# Shaping an antibody Fv against a cold-shock protein

The starting design is an antibody Fv set against the strands and adjoining loops of a cold-shock protein from Actinomycetota. Nothing here has been assayed: the structures and all effects on binding are a model's predictions.

Target: MQATVFSHAPDSPTVVVTDDGLRLQAQPHVFAASGLRFVRPGQRVSITVEDGVVTRLWIVGIGDGETIG

Starting design: VH: EVQLQQSGAELVKPGASVKLSCKASGYSVDYLLFYWVKQRPGQGPEWIGEISDYVNYIKFNEKFKSKATLTVDKSSSTAYIQLSSLTSEDSAVYYCSSIILEYTLGFGPTYWGQGTTLTVSS VL: DVVMTQTPKFLLVSAGDRVTITCKASQSVYNNLAWYQQKPGQSPKLLIYYASNRHTGVPDRFTGSGYGTDFTFTISAVQAEDLAVYFCQQQYRVPLTFGGGTKLEIK

Computed backbone of the complex, before any changes:
């Protein structure tokens, strides 16, 4: 599903909100597994959710050689 | 820290519209998410909606979707709520509140304005 | 919408008493629950976020616990300055609904 990043800081949960208005967290290890160095508030991300927490987070097109900026 | 200064009390007639303001200082409005809350005496608060132009994000409580319009004016560092087609049920204290998107762990609003009293009477 | 049922509506206690307030959500909000204090004539003040984390500067006598649908807020030894209305808010799903509030008075 798609979400917008609300907050992101080193060693802290990444907070996202879905288009349906769910507020969710990705723990630091989940963000680390994404391969992203950082994200800013407003960044659109794809997520998977289990039991009310983000289990995977990525940006569409990163694996296609695109860069985020 | 963030300080939120709300506009003064309003006395209006039924059927009118009103625009309430919430001026932010102490931090760039670009990094704020604004919340609006309605509170009637003796009742629990009601979440109206939230807005951030920075993250291109706006959400409403469905109950207020046709009643309230939320905007942010970056040049004046001010968030607005416009309430339309006023009735006595709209008489309440209206709070703005905010969080800083870059530094907040995503918990609810930590900065609150002083509230604006709206009275709708014939 | 997630309905937040808060009990009790009113408490009259003595200084030093232990106070317990509960909120029940109509569906799971996991740990996405906040507690606020609103003293007479003032705006709300955040006390607890994510069910159990004290906000900066909040005294240790204020604690929160719970997960899913059942949440508890406790004041371990009430002080006269704790006279306020207390309410919960779920922060999981829009609309971010509040409990009805608990008015705490001190004898």
């Amino acid at each position: 599903m798609q979400a917008t990043v609300f907050s992101h800081a080193p060693d802290s949960p990444t907070v996202v909100v879905t288009d349906d208005g769910l507020r969710l967290q990705a723990q630091p290890h989940v963000f680390a597994a994404s391969g992203l160095r950082f994200v800013r508030p407003g960044q659109r991300v794809s997520i998977t959710v289990e039991d009310g927490v983000v289990t995977r987070l990525w940006i569409v097109g990163i694996g296609d050689g695109e860069t985020i900026g | 820290e963030v300080q939120l200064q709300q506009s003064g009390a309003e006395l209006v007639k039924p059927g009118a519209s009103v625009k309430l303001s919430c001026k932010a200082s102490g931090y760039s409005v670009d990094y704020l998410l604004f919340y609006w809350v309605k509170q009637r005496p003796g009742q629990g608060p009601e979440w109206i909606g939230e807005i951030s132009d920075y993250v291109n994000y706006i959400k409403f409580n469905e109950k207020f979707k046709s009643k309230a319009t939320l905007t942010v004016d970056k040049s004046s560092s001010t968030a607005y709520i416009q309430l339309s087609s006023l009735t006595s049920e709209d008489s309440a204290v209206y709070y703005c509140s905010s969080i800083i998107l870059e530094y907040t762990l995503g918990f609810g609003p930590t900065y609150w304005g002083q509230g604006t009293t709206l009275t709708v009477s014939s | 919408d997630v309905v937040m049922t808060q009990t009790p509506k009113f408490l009259l206690v003595s200084a030093g008493d232990r106070v317990t307030i509960t909120c029940k959500a109509s569906q799971s909000v996991y740990n996405n629950l906040a507690w606020y204090q609103q003293k007479p004539g003032q705006s709300p003040k955040l006390l607890i976020y994510y069910a159990s984390n004290r906000h900066t500067g909040v005294p240790d006598r204020f604690t929160g616990s719970g997960y899913g649908t059942d949440f508890t807020f406790t004041i371990s030894a009430v002080q006269a300055e704790d006279l306020a209305v207390y309410f919960c808010q779920q922060q999981y799903r829009v609309p971010l609904t509040f409990g009805g509030g608990t008015k705490l008075e001190i004898k």

Residues are numbered sequentially along each chain, not by an antibody scheme. The heavy chain covers target F6, V17, P41 and G42 with aromatic and aliphatic side chains, and heavy-chain E50 forms a salt bridge with target R23. The light chain follows the target strand from G21 to Q25 and reaches the loop at D51 and G52. Each round alters the parent, meaning the best design so far, which is replaced only when a variant improves on it.

## The heavy-chain loops and the rim of the site

Round 1 pairs heavy-chain Y57H and E102D, which render the binder more potent in the prediction. The smaller histidine ring keeps the tyrosine's contacts with target F6 and V17. The shortened acid grazes target S7 and P41 instead of H8, and light-chain Y92 gains contact with target G52. Neither swap can be credited alone, and both go forward.

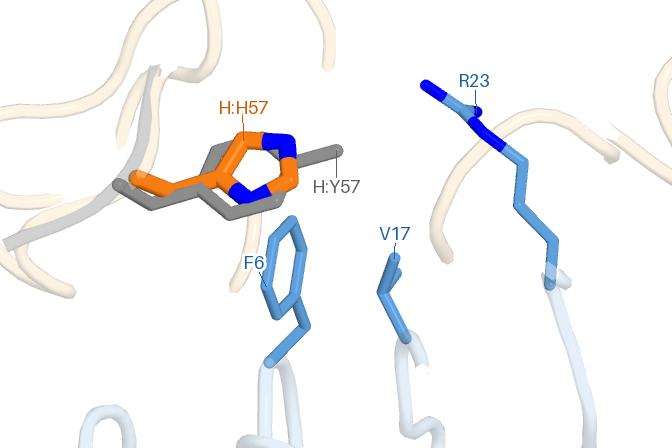
Heavy-chain Y57H beside target F6, V17 and R23, with the old side chain gray, the new one orange and target residues blue. Here and below, any dashes link polar atoms that lie close in one sampled model; only those that persist from model to model count as bonds in the text.

If the binder undergoes heavy-chain Y103R in round 2, its complex is expected to form about as readily. A backbone hydrogen bond to target S7 gives way to packing against A9, apparently an even trade. The parent stays.

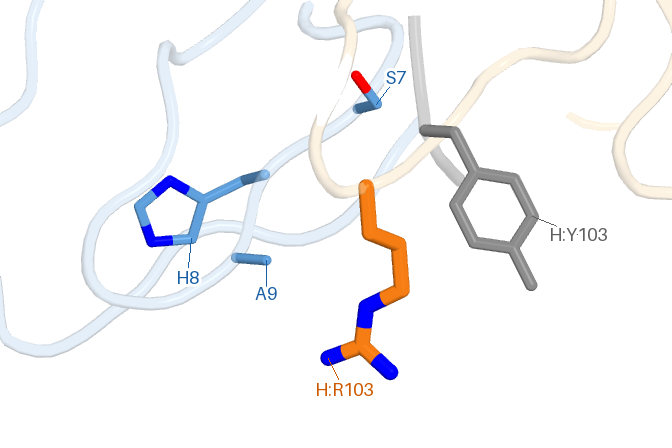
Heavy-chain Y103R with target S7, H8 and A9.

Under light-chain Y30E in round 3, predicted binding is far worse. The tyrosine rests on target D51 and G52, whereas the glutamate variant cannot be placed reliably. The swap removes a broad ring and brings a negative charge toward an aspartate, and either could explain the loss.

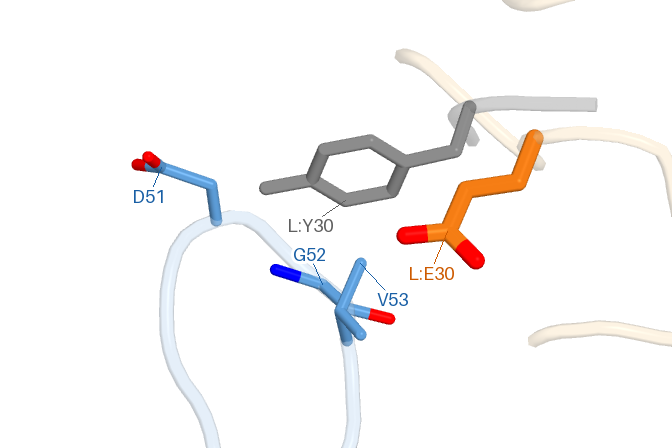
Light-chain Y30E with target D51, G52 and V53.

Round 4, heavy-chain V55T with L105I, is a large computed regression from the parent and yields no trustworthy pose. In the parent, V55 nestles against target F6, P41 and G42, while L105 has no lasting contact. Threonine preserves valine's shape but brings a hydroxyl to a nonpolar patch, making it the likelier culprit.

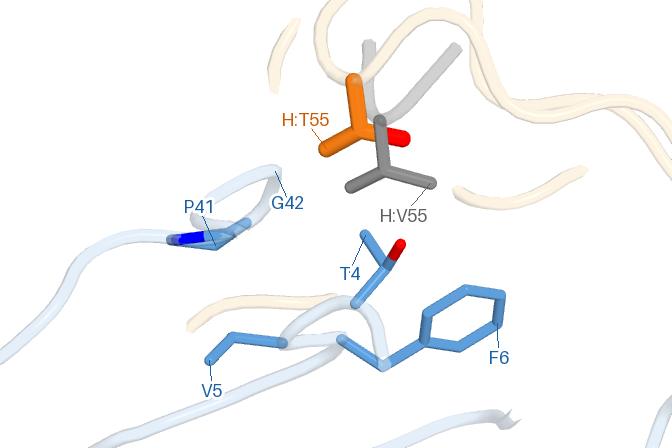
Heavy-chain V55T with target T4, V5, F6, P41 and G42.

## The L22 to Q25 strand and the F6 patch

Carrying light-chain Q91E and R93S in round 5, the binder forms a much weaker predicted interaction. The parent's Q91 only skims target R23, and its R93 lies against target L22. Serine is probably too short to replace that packing, and the new acid evidently does not compensate. The variant's placement is too uncertain to say more.

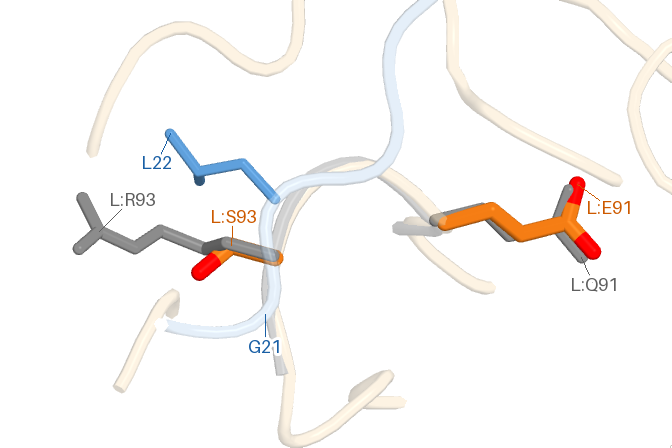
Light-chain R93S and Q91E with target G21 and L22.

Round 6 introduces light-chain Y50W and L96G, and modelled affinity is roughly maintained. Tryptophan loses the hydrogen bond to target Q25 but spreads across P13, V15 and Q25, while glycine gives up leucine's contact with target R23. Hydrogen bonds appear from heavy-chain Y35 to target R23 and from light-chain N31 to target Q25. Gains and losses may cancel, and neither swap is kept.

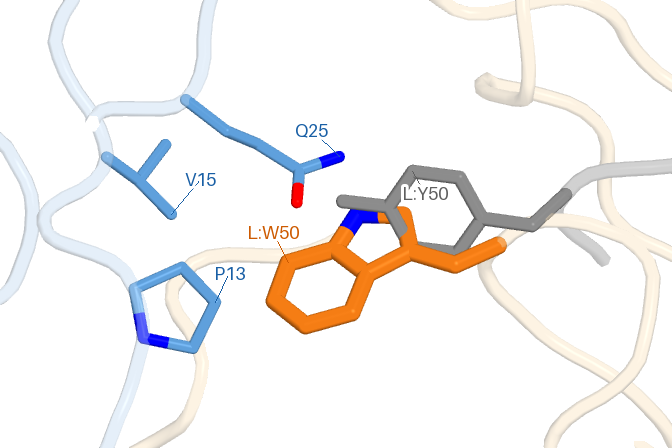
Light-chain Y50W with target P13, V15 and Q25.

In round 7, heavy-chain Y54D and L101E render the binder far less potent by prediction, with no dependable pose. In the parent, Y54 covers target P41, and L101 touches target F6 while its backbone bonds to S7. Both swaps put carboxylates beside nonpolar rings, where shedding water would probably be costly.

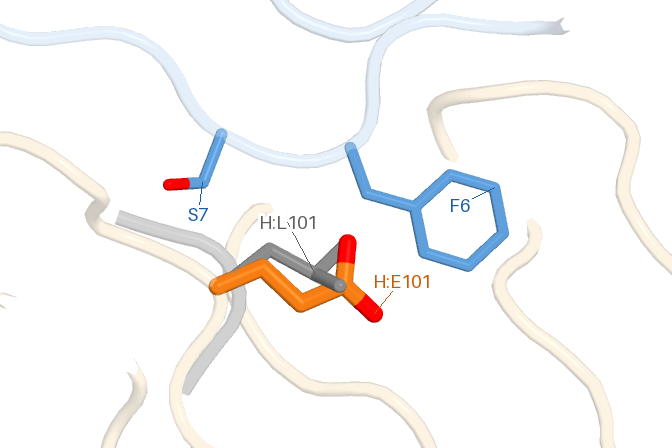
Heavy-chain L101E, overlaid on the parent's pose, with target F6 and S7.

If the binder takes heavy-chain H57K and light-chain Y92T in round 8, the modelled complex forms much less readily. Two rings go at once: H57 from target F6 and V17, and Y92 from target L22, L24 and G52. Threonine could in principle retain Y92's backbone bond to target R23, but it offers much less surface, and lysine is flexible and charged. No convincing arrangement emerges to separate their effects.

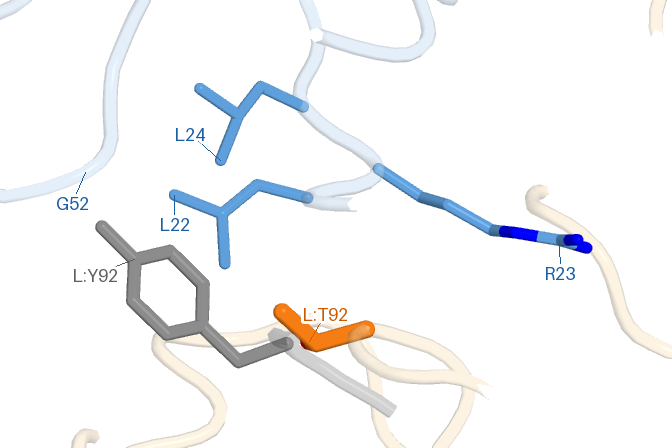
Light-chain Y92T with target L22, R23, L24 and G52.

## The heavy chain over F6, V17 and P41

Under heavy-chain L33Y and V55I in round 9, computed binding is worse. Y33 keeps leucine's contact with target F6 and adds a hydrogen bond to R23, and I55 meets the same target F6, P41 and G42 as valine. Light-chain Y92, however, leaves target G52. The added bulk may shift the fit, though the contacts do not clearly explain the decline.

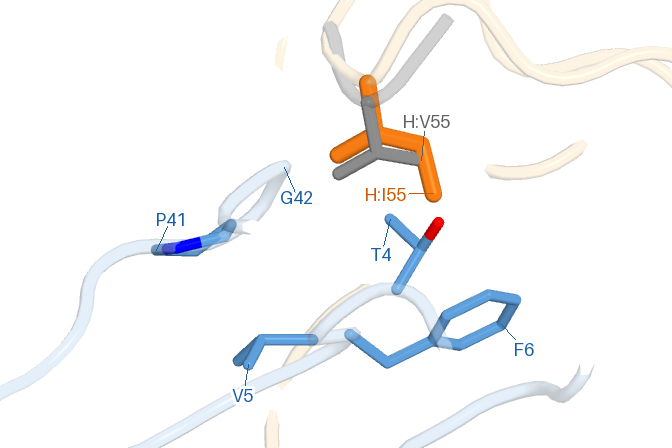
Heavy-chain V55I with target T4, V5, F6, P41 and G42.

Round 10, heavy-chain F107Y, brings essentially no predicted change from the parent. Packing on target Q25 is exchanged for a hydrogen bond to R23, and light-chain Y92 again loses target G52. The new bond seems to buy no net advantage, so phenylalanine stays.

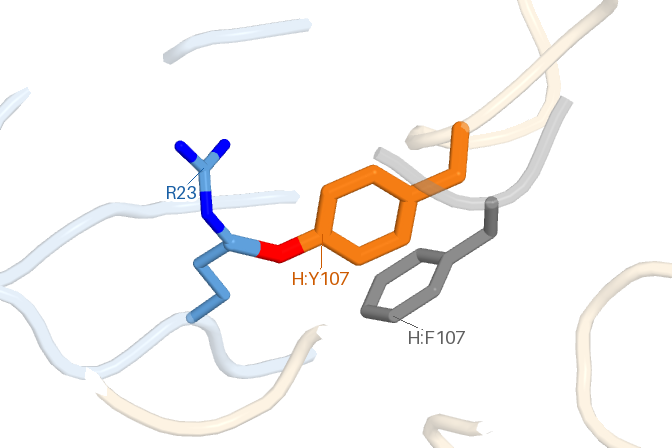
Heavy-chain F107Y near target R23, with the parent overlaid on the variant's pose.

Carrying heavy-chain P109M in round 11, the binder makes a stronger modelled interaction than the parent. Neither proline nor methionine holds a contact with the target, but heavy-chain F107 now reaches target V15 and V17. Proline restricts the backbone, so replacing it may let CDR-H3 settle that ring onto the valines. This variant becomes the parent.

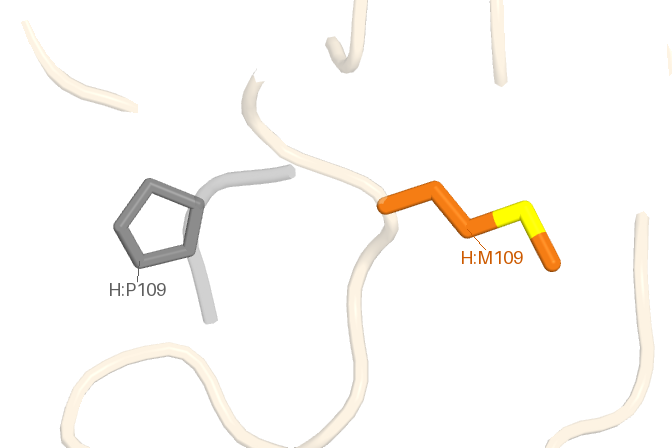
Heavy-chain P109M, with the parent overlaid on the variant's pose and no target residue near enough to draw.

Round 12 combines heavy-chain L101Y and F107Y, and predicted affinity falls sharply, leaving the pose unresolved. In the parent, L101 meets target F6 and S7, and F107 lies on target V15, V17 and R23. F107Y was neutral earlier, which casts suspicion on the bulky Y101. Yet position 107 has since gained nonpolar neighbours that may tolerate a hydroxyl less well.

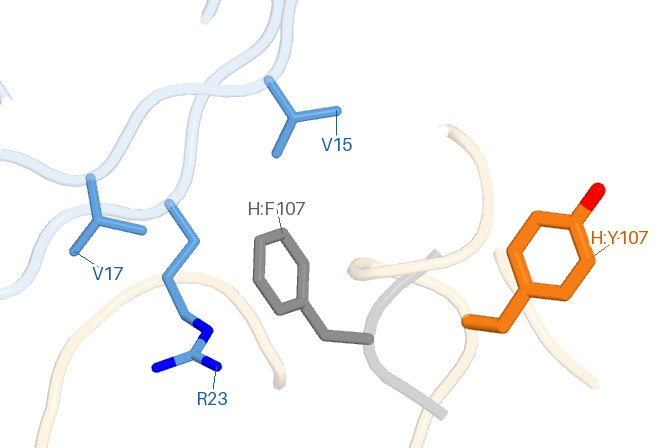
Heavy-chain F107Y, overlaid on the parent's pose, with target V15, V17 and R23.

In round 13, heavy-chain Y54L and light-chain Q91T render the binder more potent in the model. Leucine only brushes target P41 and G42, where tyrosine packed on P41, and threonine skims target R23 as glutamine did. Light-chain Y50 gains packing against target Q25. These modest shifts do not single out a cause, and both swaps go forward.

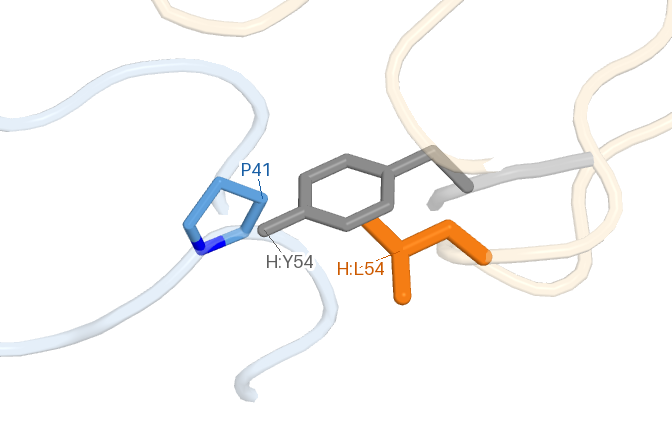
Heavy-chain Y54L beside target P41.

## The neighbours of F6 and R23

If the binder undergoes heavy-chain E50N and V55L in round 14, its complex is predicted to form far less readily. The pose itself changes. The salt bridge to target R23 disappears, and N50 instead meets target G61 and bonds to its backbone. L55 leaves target F6, P41 and G42 for glancing contacts with L36, R37, F38, Q43, I59 and I62. Losing the charge pair, reshaping position 55, or both may unseat the binder.

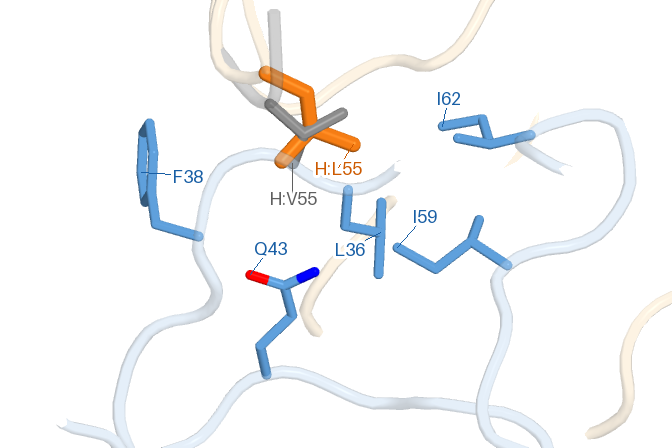
Heavy-chain V55L with target L36, F38, Q43, I59 and I62, the parent overlaid on the variant's pose.

Under heavy-chain L101F and light-chain N32I in round 15, expected binding is worse. F101 retains target F6 and adds contact with P41 and a backbone bond to S7, while light-chain position 32 still only grazes target R23. Light-chain V94, though, loses its backbone bond to target G21. A local gain may thus come at the expense of the fit elsewhere.

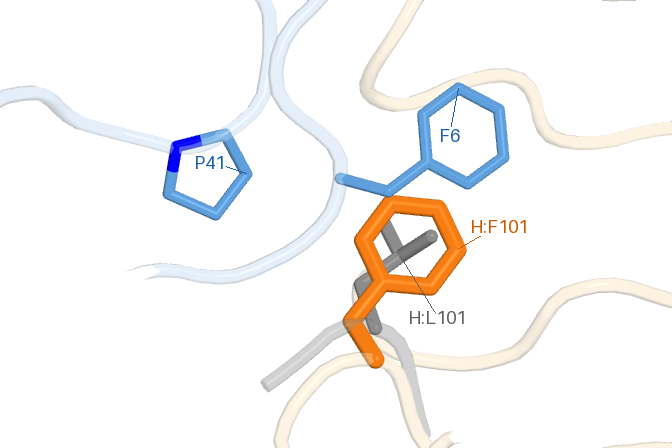
Heavy-chain L101F with target F6 and P41.

Round 16, heavy-chain T104E with light-chain L96W, is a steep predicted step down from the parent. Position 104 keeps a faint contact with target S7 but loses V15, and tryptophan sits against target R23 as leucine did. Heavy-chain F107 comes off target F6 and V17, perhaps because the larger indole crowds it or the new charge disturbs its loop.

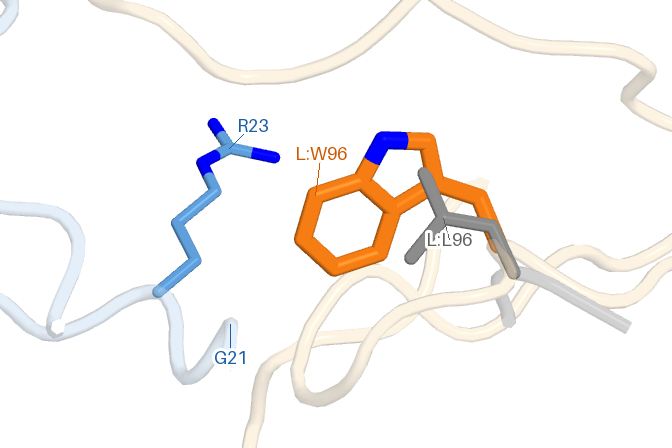
Light-chain L96W with target G21 and R23.

Carrying heavy-chain V55T and T104S in round 17, the binder forms a far weaker computed interaction. T55 still contacts target F6, P41 and G42, while position 104 drifts from the edge of target S7 and V15 toward Q25. The contacts explain little, but a second large loss involving V55T supports the idea that a hydroxyl is unwelcome there.

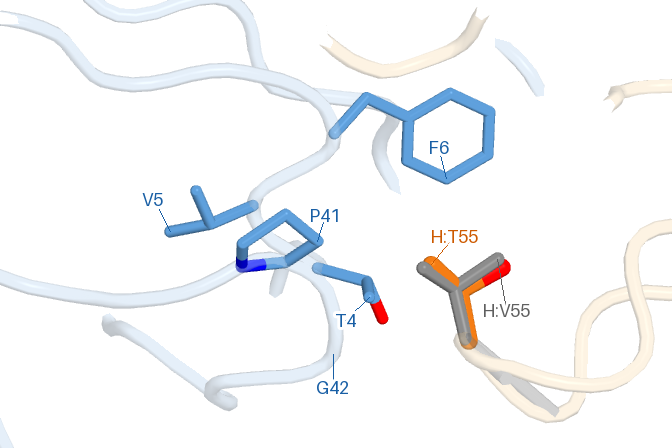
Heavy-chain V55T with target T4, V5, F6, P41 and G42.

## The interface as a whole

The best design comes from round 13 and carries heavy-chain Y54L, Y57H, E102D and P109M with light-chain Q91T. It is predicted to bind far better than the start, with moderate confidence in the modelled interface.

Final design: VH: EVQLQQSGAELVKPGASVKLSCKASGYSVDYLLFYWVKQRPGQGPEWIGEISDLVNHIKFNEKFKSKATLTVDKSSSTAYIQLSSLTSEDSAVYYCSSIILDYTLGFGMTYWGQGTTLTVSS VL: DVVMTQTPKFLLVSAGDRVTITCKASQSVYNNLAWYQQKPGQSPKLLIYYASNRHTGVPDRFTGSGYGTDFTFTISAVQAEDLAVYFCQQTYRVPLTFGGGTKLEIK

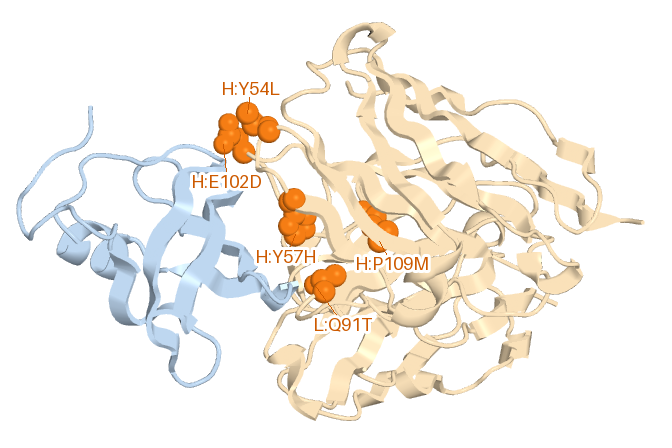
The final complex, with the target pale blue, the binder pale orange and side chains that differ from the start as orange spheres.

The predictions favor close, uncharged cover over target F6, V15, V17, P41 and G42: valine at heavy-chain 55, a compact ring at 57, leucine at 101 and phenylalanine at 107, apparently helped by methionine in place of proline at 109. Every variant that alters heavy-chain 55 or 101 fares worse, although each carries a second swap.

On the polar side, the favored design keeps an acid at heavy-chain 50 for target R23 and bonds heavy-chain K59 to the backbone of target D19. Light-chain Y92 and V94 pair with the backbone of target R23 and G21. Light-chain Y92 and R93 cover target L22, Y50 meets target Q25, and Y30 lays its ring over target D51 and G52.

The predictions argue against an acid facing target D51 and, less directly, against charges or hydroxyls on the nonpolar patch and extra bulk at heavy-chain 55 and 101 or light-chain 96. An added contact is no guarantee of better predicted binding when the rest of the interface shifts with it.